# Nanobody mutations against a bacterial nuclear transport factor 2 family protein

A tryptophan stands out at this site, lying on a strand just after an asparagine and an arginine, with a helix nearby. The target is a bacterial protein of the nuclear transport factor 2 family, possibly a single domain of it, and the binder is a nanobody. All structures and binding outcomes here come from calculation, not measurement.

Target sequence: MQPEEIRAIIKQAGDAWVKEDAEAFASLFGQEGEFIVPGNRWVGRDTIRDVAEGFFKSYSNIKVEIKQIIIEGDRAAVEWYWEDREDATNRLNRADDAIVIEFKNDQIVRFREYIDTQTWGG

Starting nanobody: EVQLVESGGGLVQPGGSLRLSCAASGFTIRYAVIAWFRQAPGKEREGVSGIDPFDGTTYYADSVKGRFTISSDNAKNTVYLQMNSLRPEDTAVYYCARADGHVDDYLDPDEYDYWGKGTLVTVSS

Backbone model:
Amino acid sequence: MQPEEIRAIIKQAGDAWVKEDAEAFASLFGQEGEFIVPGNRWVGRDTIRDVAEGFFKSYSNIKVEIKQIIIEGDRAAVEWYWEDREDATNRLNRADDAIVIEFKNDQIVRFREYIDTQTWGG
Amino acid sequence: EVQLVESGGGLVQPGGSLRLSCAASGFTIRYAVIAWFRQAPGKEREGVSGIDPFDGTTYYADSVKGRFTISSDNAKNTVYLQMNSLRPEDTAVYYCARADGHVDDYLDPDEYDYWGKGTLVTVSS
């Protein structure tokens, strides 16, 4: 893939979270794509869509700021800033994320998030 | 190191209430599936309730629906089980457990890879 295509998909992923658009996020993945966070892993486009839909039922006011994208072939590393609000408590959550992304056939096959747990919850 | 530490067990009269806590360390519960299991003497371990804090999903065994409530506090990295209207048949060691991935059956112990040591709940007059 060309670097500009990779950057566009990464921006679309961030925008999907900000717009609370689970289908837009899931559509970036291959049919057997992996979405990985600390302590959990989801496989397949339909599962990823359902997980994102569930997240949006409990969390809102999502902000994403892409700080850096490093690209090597069909792989990327992304640093982005994340904010959300827990609807039940009105608690604001902030995190610094590093994301390692693998691409195949112009689709995400692996989207692995490393989340700084020291900034989590507080 | 992943750790799960249960607390809040004790002796309670029928009809009483207890709140169990599961304090997690070595991971953040926001992204993990956490469940409560229980084991009475001479019986197999059975699922009680499960929660996925990421998407807000909760599950309950039929025997506890309407009496027990599972919840999470992501800031304290802790899952709770509020047990109301307790019965003698609720007497058991209660365990919390964490799954390492997607869970198809929240109440199946084979889906869970990390376990606490348990806390004893005794319901008797």

Numbering runs sequentially along each chain, not by an antibody scheme. In the starting model, the binder's CDR1 lies against target residues including V37, Y59 and W120. CDR2 meets the helix carrying target V51 and F55, and both CDR2 and CDR3 reach the tryptophan, W42.

## Trial 1: D55M

With D55M in CDR2, predicted binding is stronger than for the starting design. The aspartate rests against target G54, whereas methionine reaches target W42 and V51. A flexible, nonpolar side chain plausibly suits these hydrophobic neighbors better than a carboxylate. Binder F54 also gains target F35, while binder R30 leaves target F55. This variant becomes the running best.

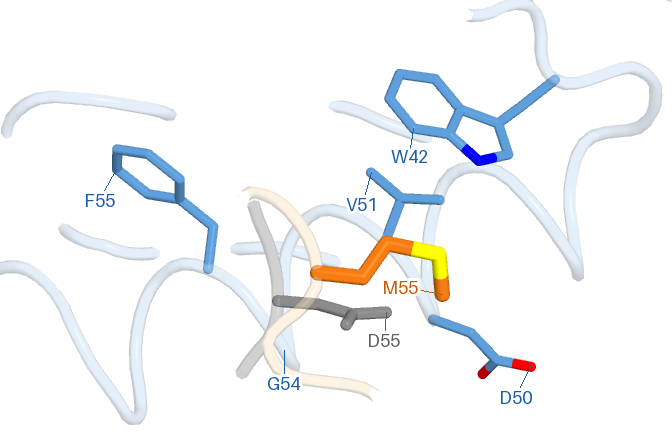
D55M, with the old side chain in gray, the new one in orange, and target residues including W42, V51 and G54 in blue. Here and below, any dashes link polar atoms that lie close in one sampled model; a bond that most other predictions lack is treated as absent in the text.

## Trial 2: G101E and H102N

The CDR3 pair G101E and H102N is favored by the calculation. Glycine only grazes target G39 and N40, but glutamate lies along target R41 and forms a salt bridge with it. N102 keeps the histidine's contact with W42 and makes backbone hydrogen bonds to target N40 and R41. Charge pairing and backbone pairing could each help, and the trial does not separate them. Both mutations carry forward.

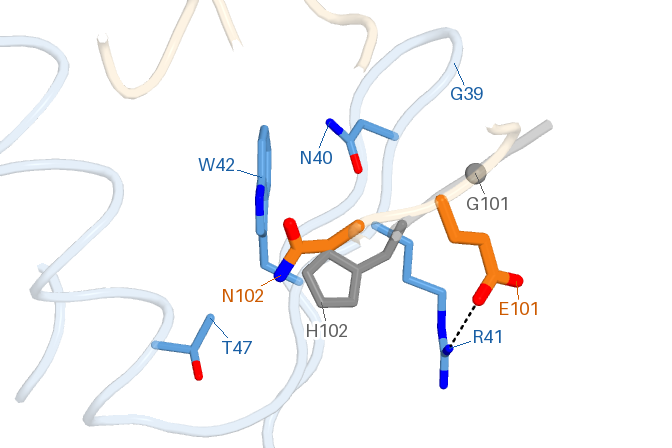
G101E and H102N beside target N40, R41 and W42.

## Trial 3: D52F

D52F in CDR2 is predicted to bind far worse. The aspartate sits at the fringe of target N40 and W42; with phenylalanine, the complex can no longer be modelled reliably. A rigid ring may be too bulky here, though no dependable contacts are available to confirm that. D52 stays.

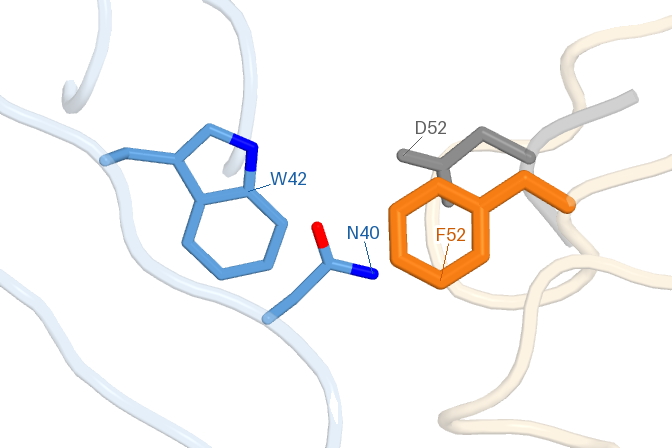
D52F near target N40 and W42.

## Trial 4: Y31S

Predicted affinity falls with Y31S in CDR1. Tyrosine covers target V37, P38 and I115. Serine keeps V37 and the backbone hydrogen bond to target N40, and donates a hydrogen bond to the P38 backbone, but it cannot reach I115. The new polar contact apparently does not repay the lost nonpolar surface, and Y31 is retained.

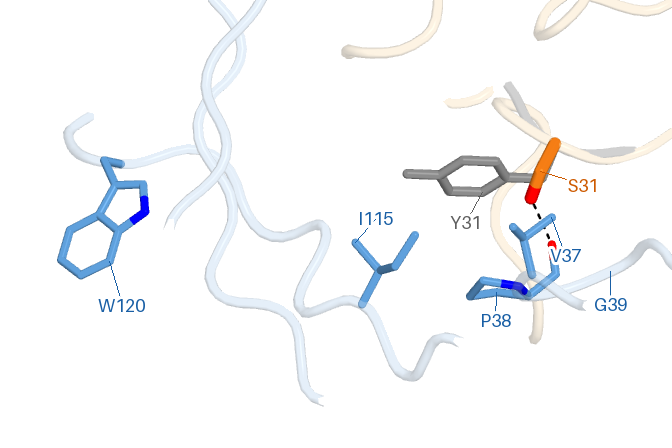
Y31S among target V37, P38, I115 and W120.

## Trial 5: G56S

G56S in CDR2 scores above the running best. Glycine has no lasting contact, while serine settles against target G54 and hydrogen bonds to its backbone and to target S58. A small hydroxyl seems well matched to a helix face where glycine leaves the backbone accessible. Nearby, binder F54 gains target W17 and binder M55 regains W42. S56 is adopted.

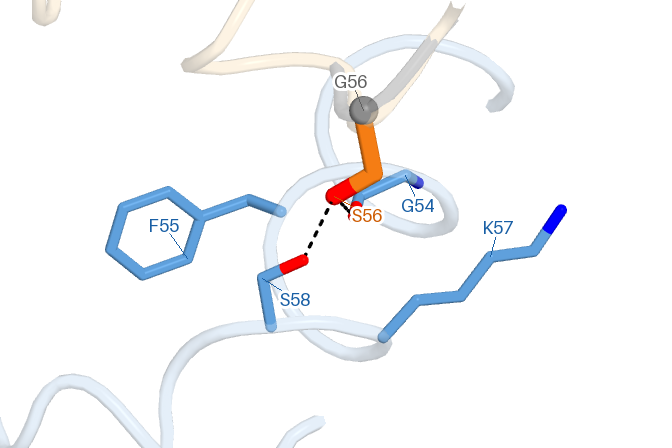
G56S alongside target G54, F55, K57 and S58.

## Trial 6: P53S

P53S in CDR2 leaves predicted binding about the same. Proline and serine each only brush target Y59, so the new hydroxyl finds no steady partner in this model. The running best keeps its proline.

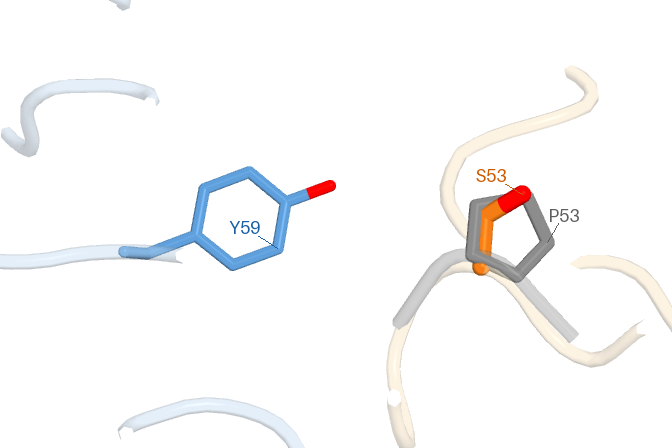
P53S next to target Y59.

## Trial 7: R30Y

R30Y in CDR1 is strongly disfavored by the calculation. Arginine forms a salt bridge with target D84 and leans on target W120, and the tyrosine variant has no trustworthy placement on the target. Tyrosine can stack with aromatic rings but offers no positive charge, so losing the pairing with D84 is a likely cause. R30 remains.

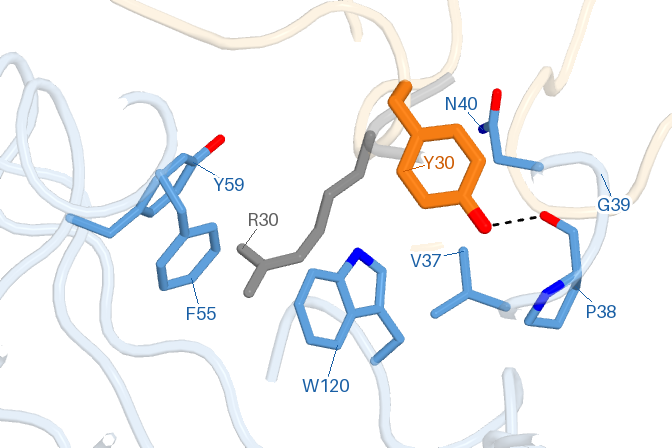
R30Y with target residues including F55, Y59 and W120.

## Trial 8: V33T

Predicted affinity is essentially unchanged by V33T in CDR1. Valine makes only glancing contact with target N40, and the similarly shaped threonine hydrogen bonds to it. Meanwhile, binder M55 loses a contact with target D50. The new bond brings no net gain, perhaps because it just replaces bonds to water. The mutation is not kept here.

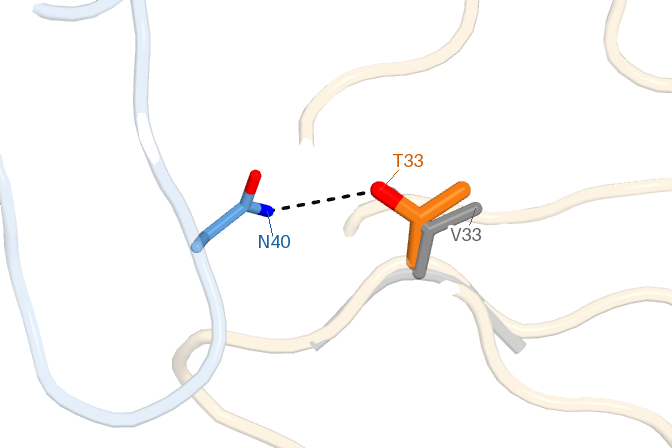
V33T next to target N40.

## Trial 9: Y31F and S56N

Together, Y31F and S56N score below the running best. Phenylalanine keeps target V37, I115 and the backbone bond to N40, but touches P38 in place of W120. Asparagine still bonds to target S58, yet lacks serine's bond to the target G54 backbone. Either difference could be responsible, and neither mutation carries forward.

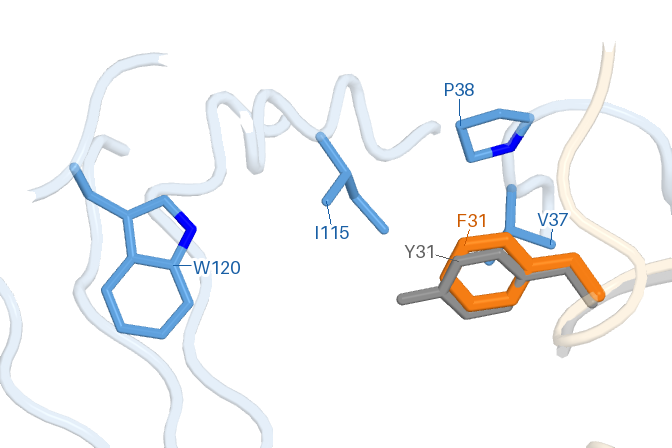
Y31F among target V37, P38, I115 and W120.

## Trial 10: V33T, D52L, P53S and F54Y

The combination of V33T, D52L, P53S and F54Y is predicted to bind better. S53 now hydrogen bonds to target Y59, which proline only brushed. Y54 keeps the phenylalanine's contacts with target W42, V51 and F55, including the backbone bond to F55, but not W17. T33 and L52 stay peripheral, like the residues they replace. Elsewhere, binder N102 gains a hydrogen bond to W42, while binder M55 loses its contact with that ring.

V33T and P53S were each neutral alone, so the gain may come from the other mutations or from the loop settling differently as a whole. Position 52 evidently accepts leucine in this setting, although phenylalanine fared badly earlier. All four mutations enter the running best.

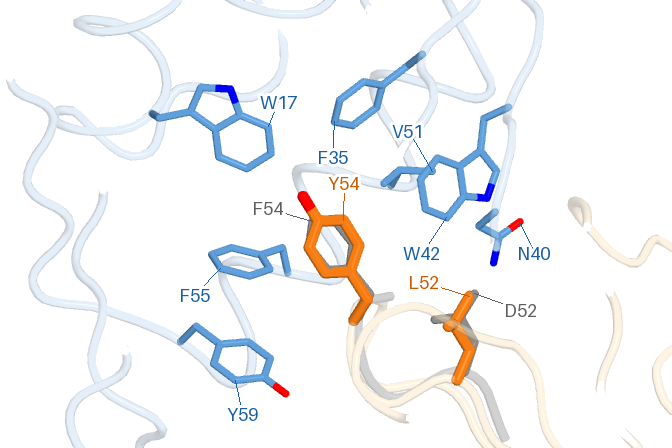
F54Y and D52L with target residues including N40, W42, V51 and F55.

## Trial 11: R30E, T33I, S53D and A99V

Predicted binding is far weaker with R30E, T33I, S53D and A99V. The variant yields no reliable complex. R30E puts a negative charge where arginine paired with target D84, and S53D replaces the serine bonded to target Y59. T33 and A99 had only marginal contact, with target N40 and G39 respectively. Charge repulsion is a reasonable suspect given R30Y, but no mutation is isolated. The set is dropped.

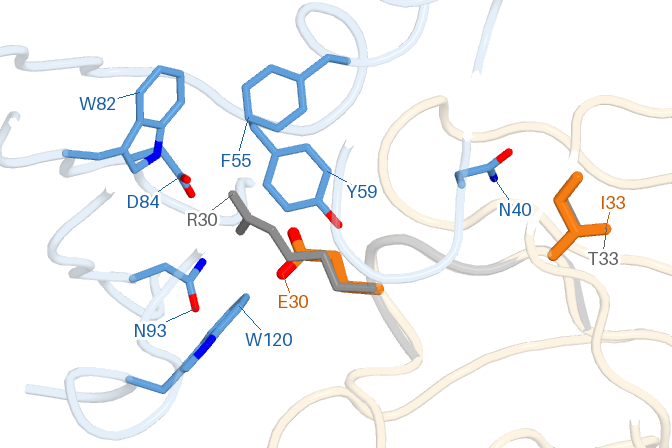
R30E and T33I, laid onto the earlier design's pose, with target residues including N40, D84 and W120.

## Trial 12: Y31V

With Y31V, predicted affinity falls sharply. Valine touches target V37 and P38 and keeps the backbone bond to N40, but gives up I115 and W120. The losses spread: binder S53 no longer bonds to target Y59, and binder N102 loses its backbone bond with target R41. As with serine, a short side chain seems unable to span this patch, and the tyrosine may also steady the wider pose. Y31 stays.

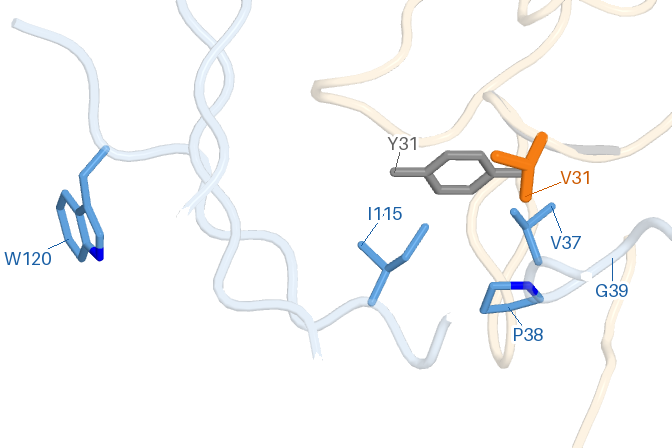
Y31V with target V37, P38, G39, I115 and W120.

## Trial 13: N102Y

N102Y in CDR3 is disfavored by the calculation. Tyrosine still lies against target W42 and keeps the backbone bond to N40, but asparagine's hydrogen bonds to W42 and the R41 backbone disappear. This suggests that a compact polar residue fits the strand better than a large ring. N102 is kept.

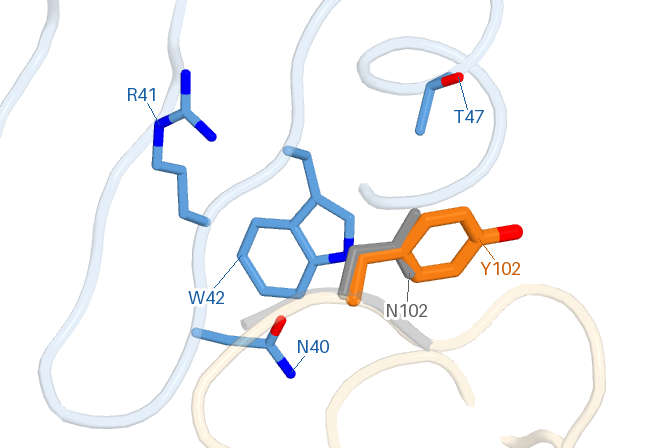
N102Y beside target N40, R41, W42 and T47.

## Trial 14: R30Y and Y31D

R30Y with Y31D scores far below the running best. The pair removes the salt bridge to target D84 and puts a carboxylate where tyrosine covered target V37, I115 and W120. No dependable binding mode emerges. Since R30Y did the same alone, the effect of Y31D cannot be read from this trial. Both are discarded.

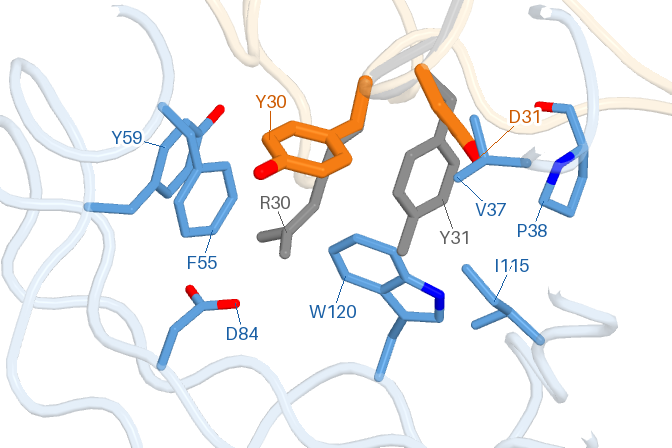
R30Y and Y31D, laid onto the earlier design's pose, with target residues including V37, D84, I115 and W120.

## Trial 15: S56Y

For S56Y, predicted binding is much weaker. Tyrosine rests against target S58 but makes neither serine's hydrogen bond to it nor the one to the target G54 backbone. Binder S53 also loses its bond to target Y59. The ring probably cannot sit as close to the helix and may displace the loop. S56 remains.

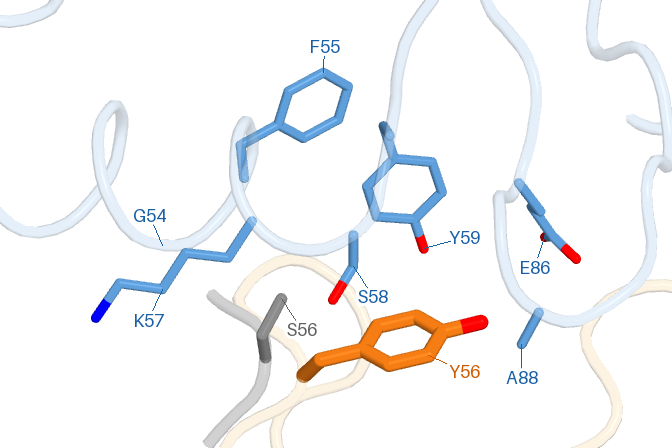
S56Y with target residues including G54, S58 and Y59.

## Trial 16: Y54F and S56G

Restoring two starting residues through Y54F and S56G gives a variant predicted to bind worse. Phenylalanine keeps target W42, V51 and F55, though the backbone bond to F55 is lost. Glycine gives up serine's hydrogen bonds to target G54 and S58. The result agrees with the earlier gain from G56S, but leaves the value of the tyrosine hydroxyl unresolved. The running best is unchanged.

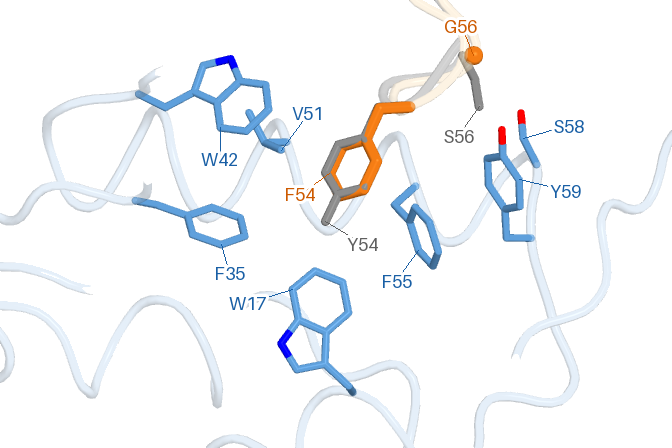
Y54F and S56G with target residues including W42, V51, F55 and S58.

## Trial 17: D100R

D100R in CDR3 makes predicted affinity fall steeply. Aspartate only skirts target G39, N40 and R41, and arginine finds no consistent partner. However, binder E101 loses its salt bridge to R41, and binder N102 loses its backbone bond to the same residue. A positive charge may repel R41 or reshape the loop, so even a peripheral position can matter. D100 stays.

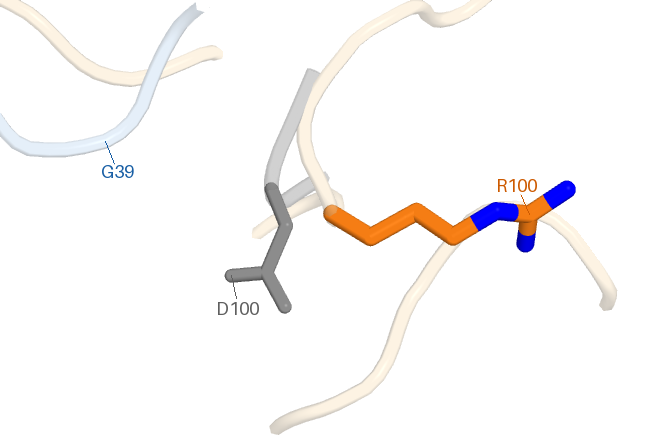
D100R near target G39.

## The final design

The best design overall comes from trial 10 and carries V33T, D52L, P53S, F54Y, D55M, G56S, G101E and H102N. It is predicted to bind far better than the starting nanobody, with a confidently modelled interface.

Final nanobody: EVQLVESGGGLVQPGGSLRLSCAASGFTIRYATIAWFRQAPGKEREGVSGILSYMSTTYYADSVKGRFTISSDNAKNTVYLQMNSLRPEDTAVYYCARADENVDDYLDPDEYDYWGKGTLVTVSS

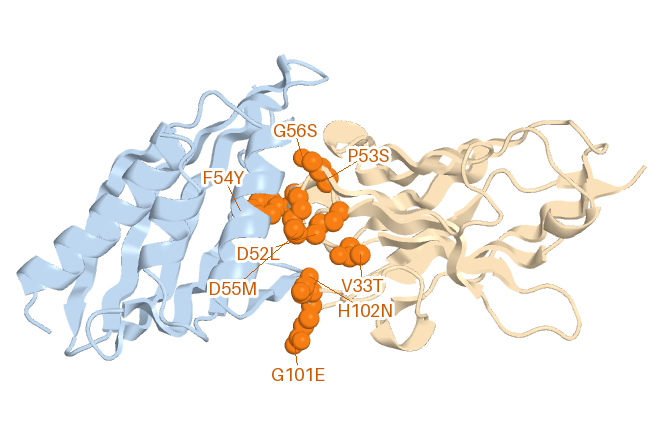
The final complex, with the target in pale blue, the binder in pale orange, and side chains that differ from the start as orange spheres.

## What this target wants from a binder

In CDR1, the predictions favor arginine at position 30, paired with target D84, and tyrosine at 31, spanning target V37, I115 and W120. In CDR2, they favor an aromatic ring at 54 against target W42, V51 and F55, methionine at 55 beside target V51, and serine at 56 bonding to target G54 and S58. Binder S53 bonds to target Y59, though its own benefit is unproven.

In CDR3, the favored pair is glutamate at 101 facing target R41 and asparagine at 102 along target N40 to W42. Framework N74 and A75, never varied, add contacts with target Y59, E86 and R91.

The calculations argue against replacing binder R30, shortening Y31, placing an aromatic ring at 52, 56 or 102, or putting arginine at 100.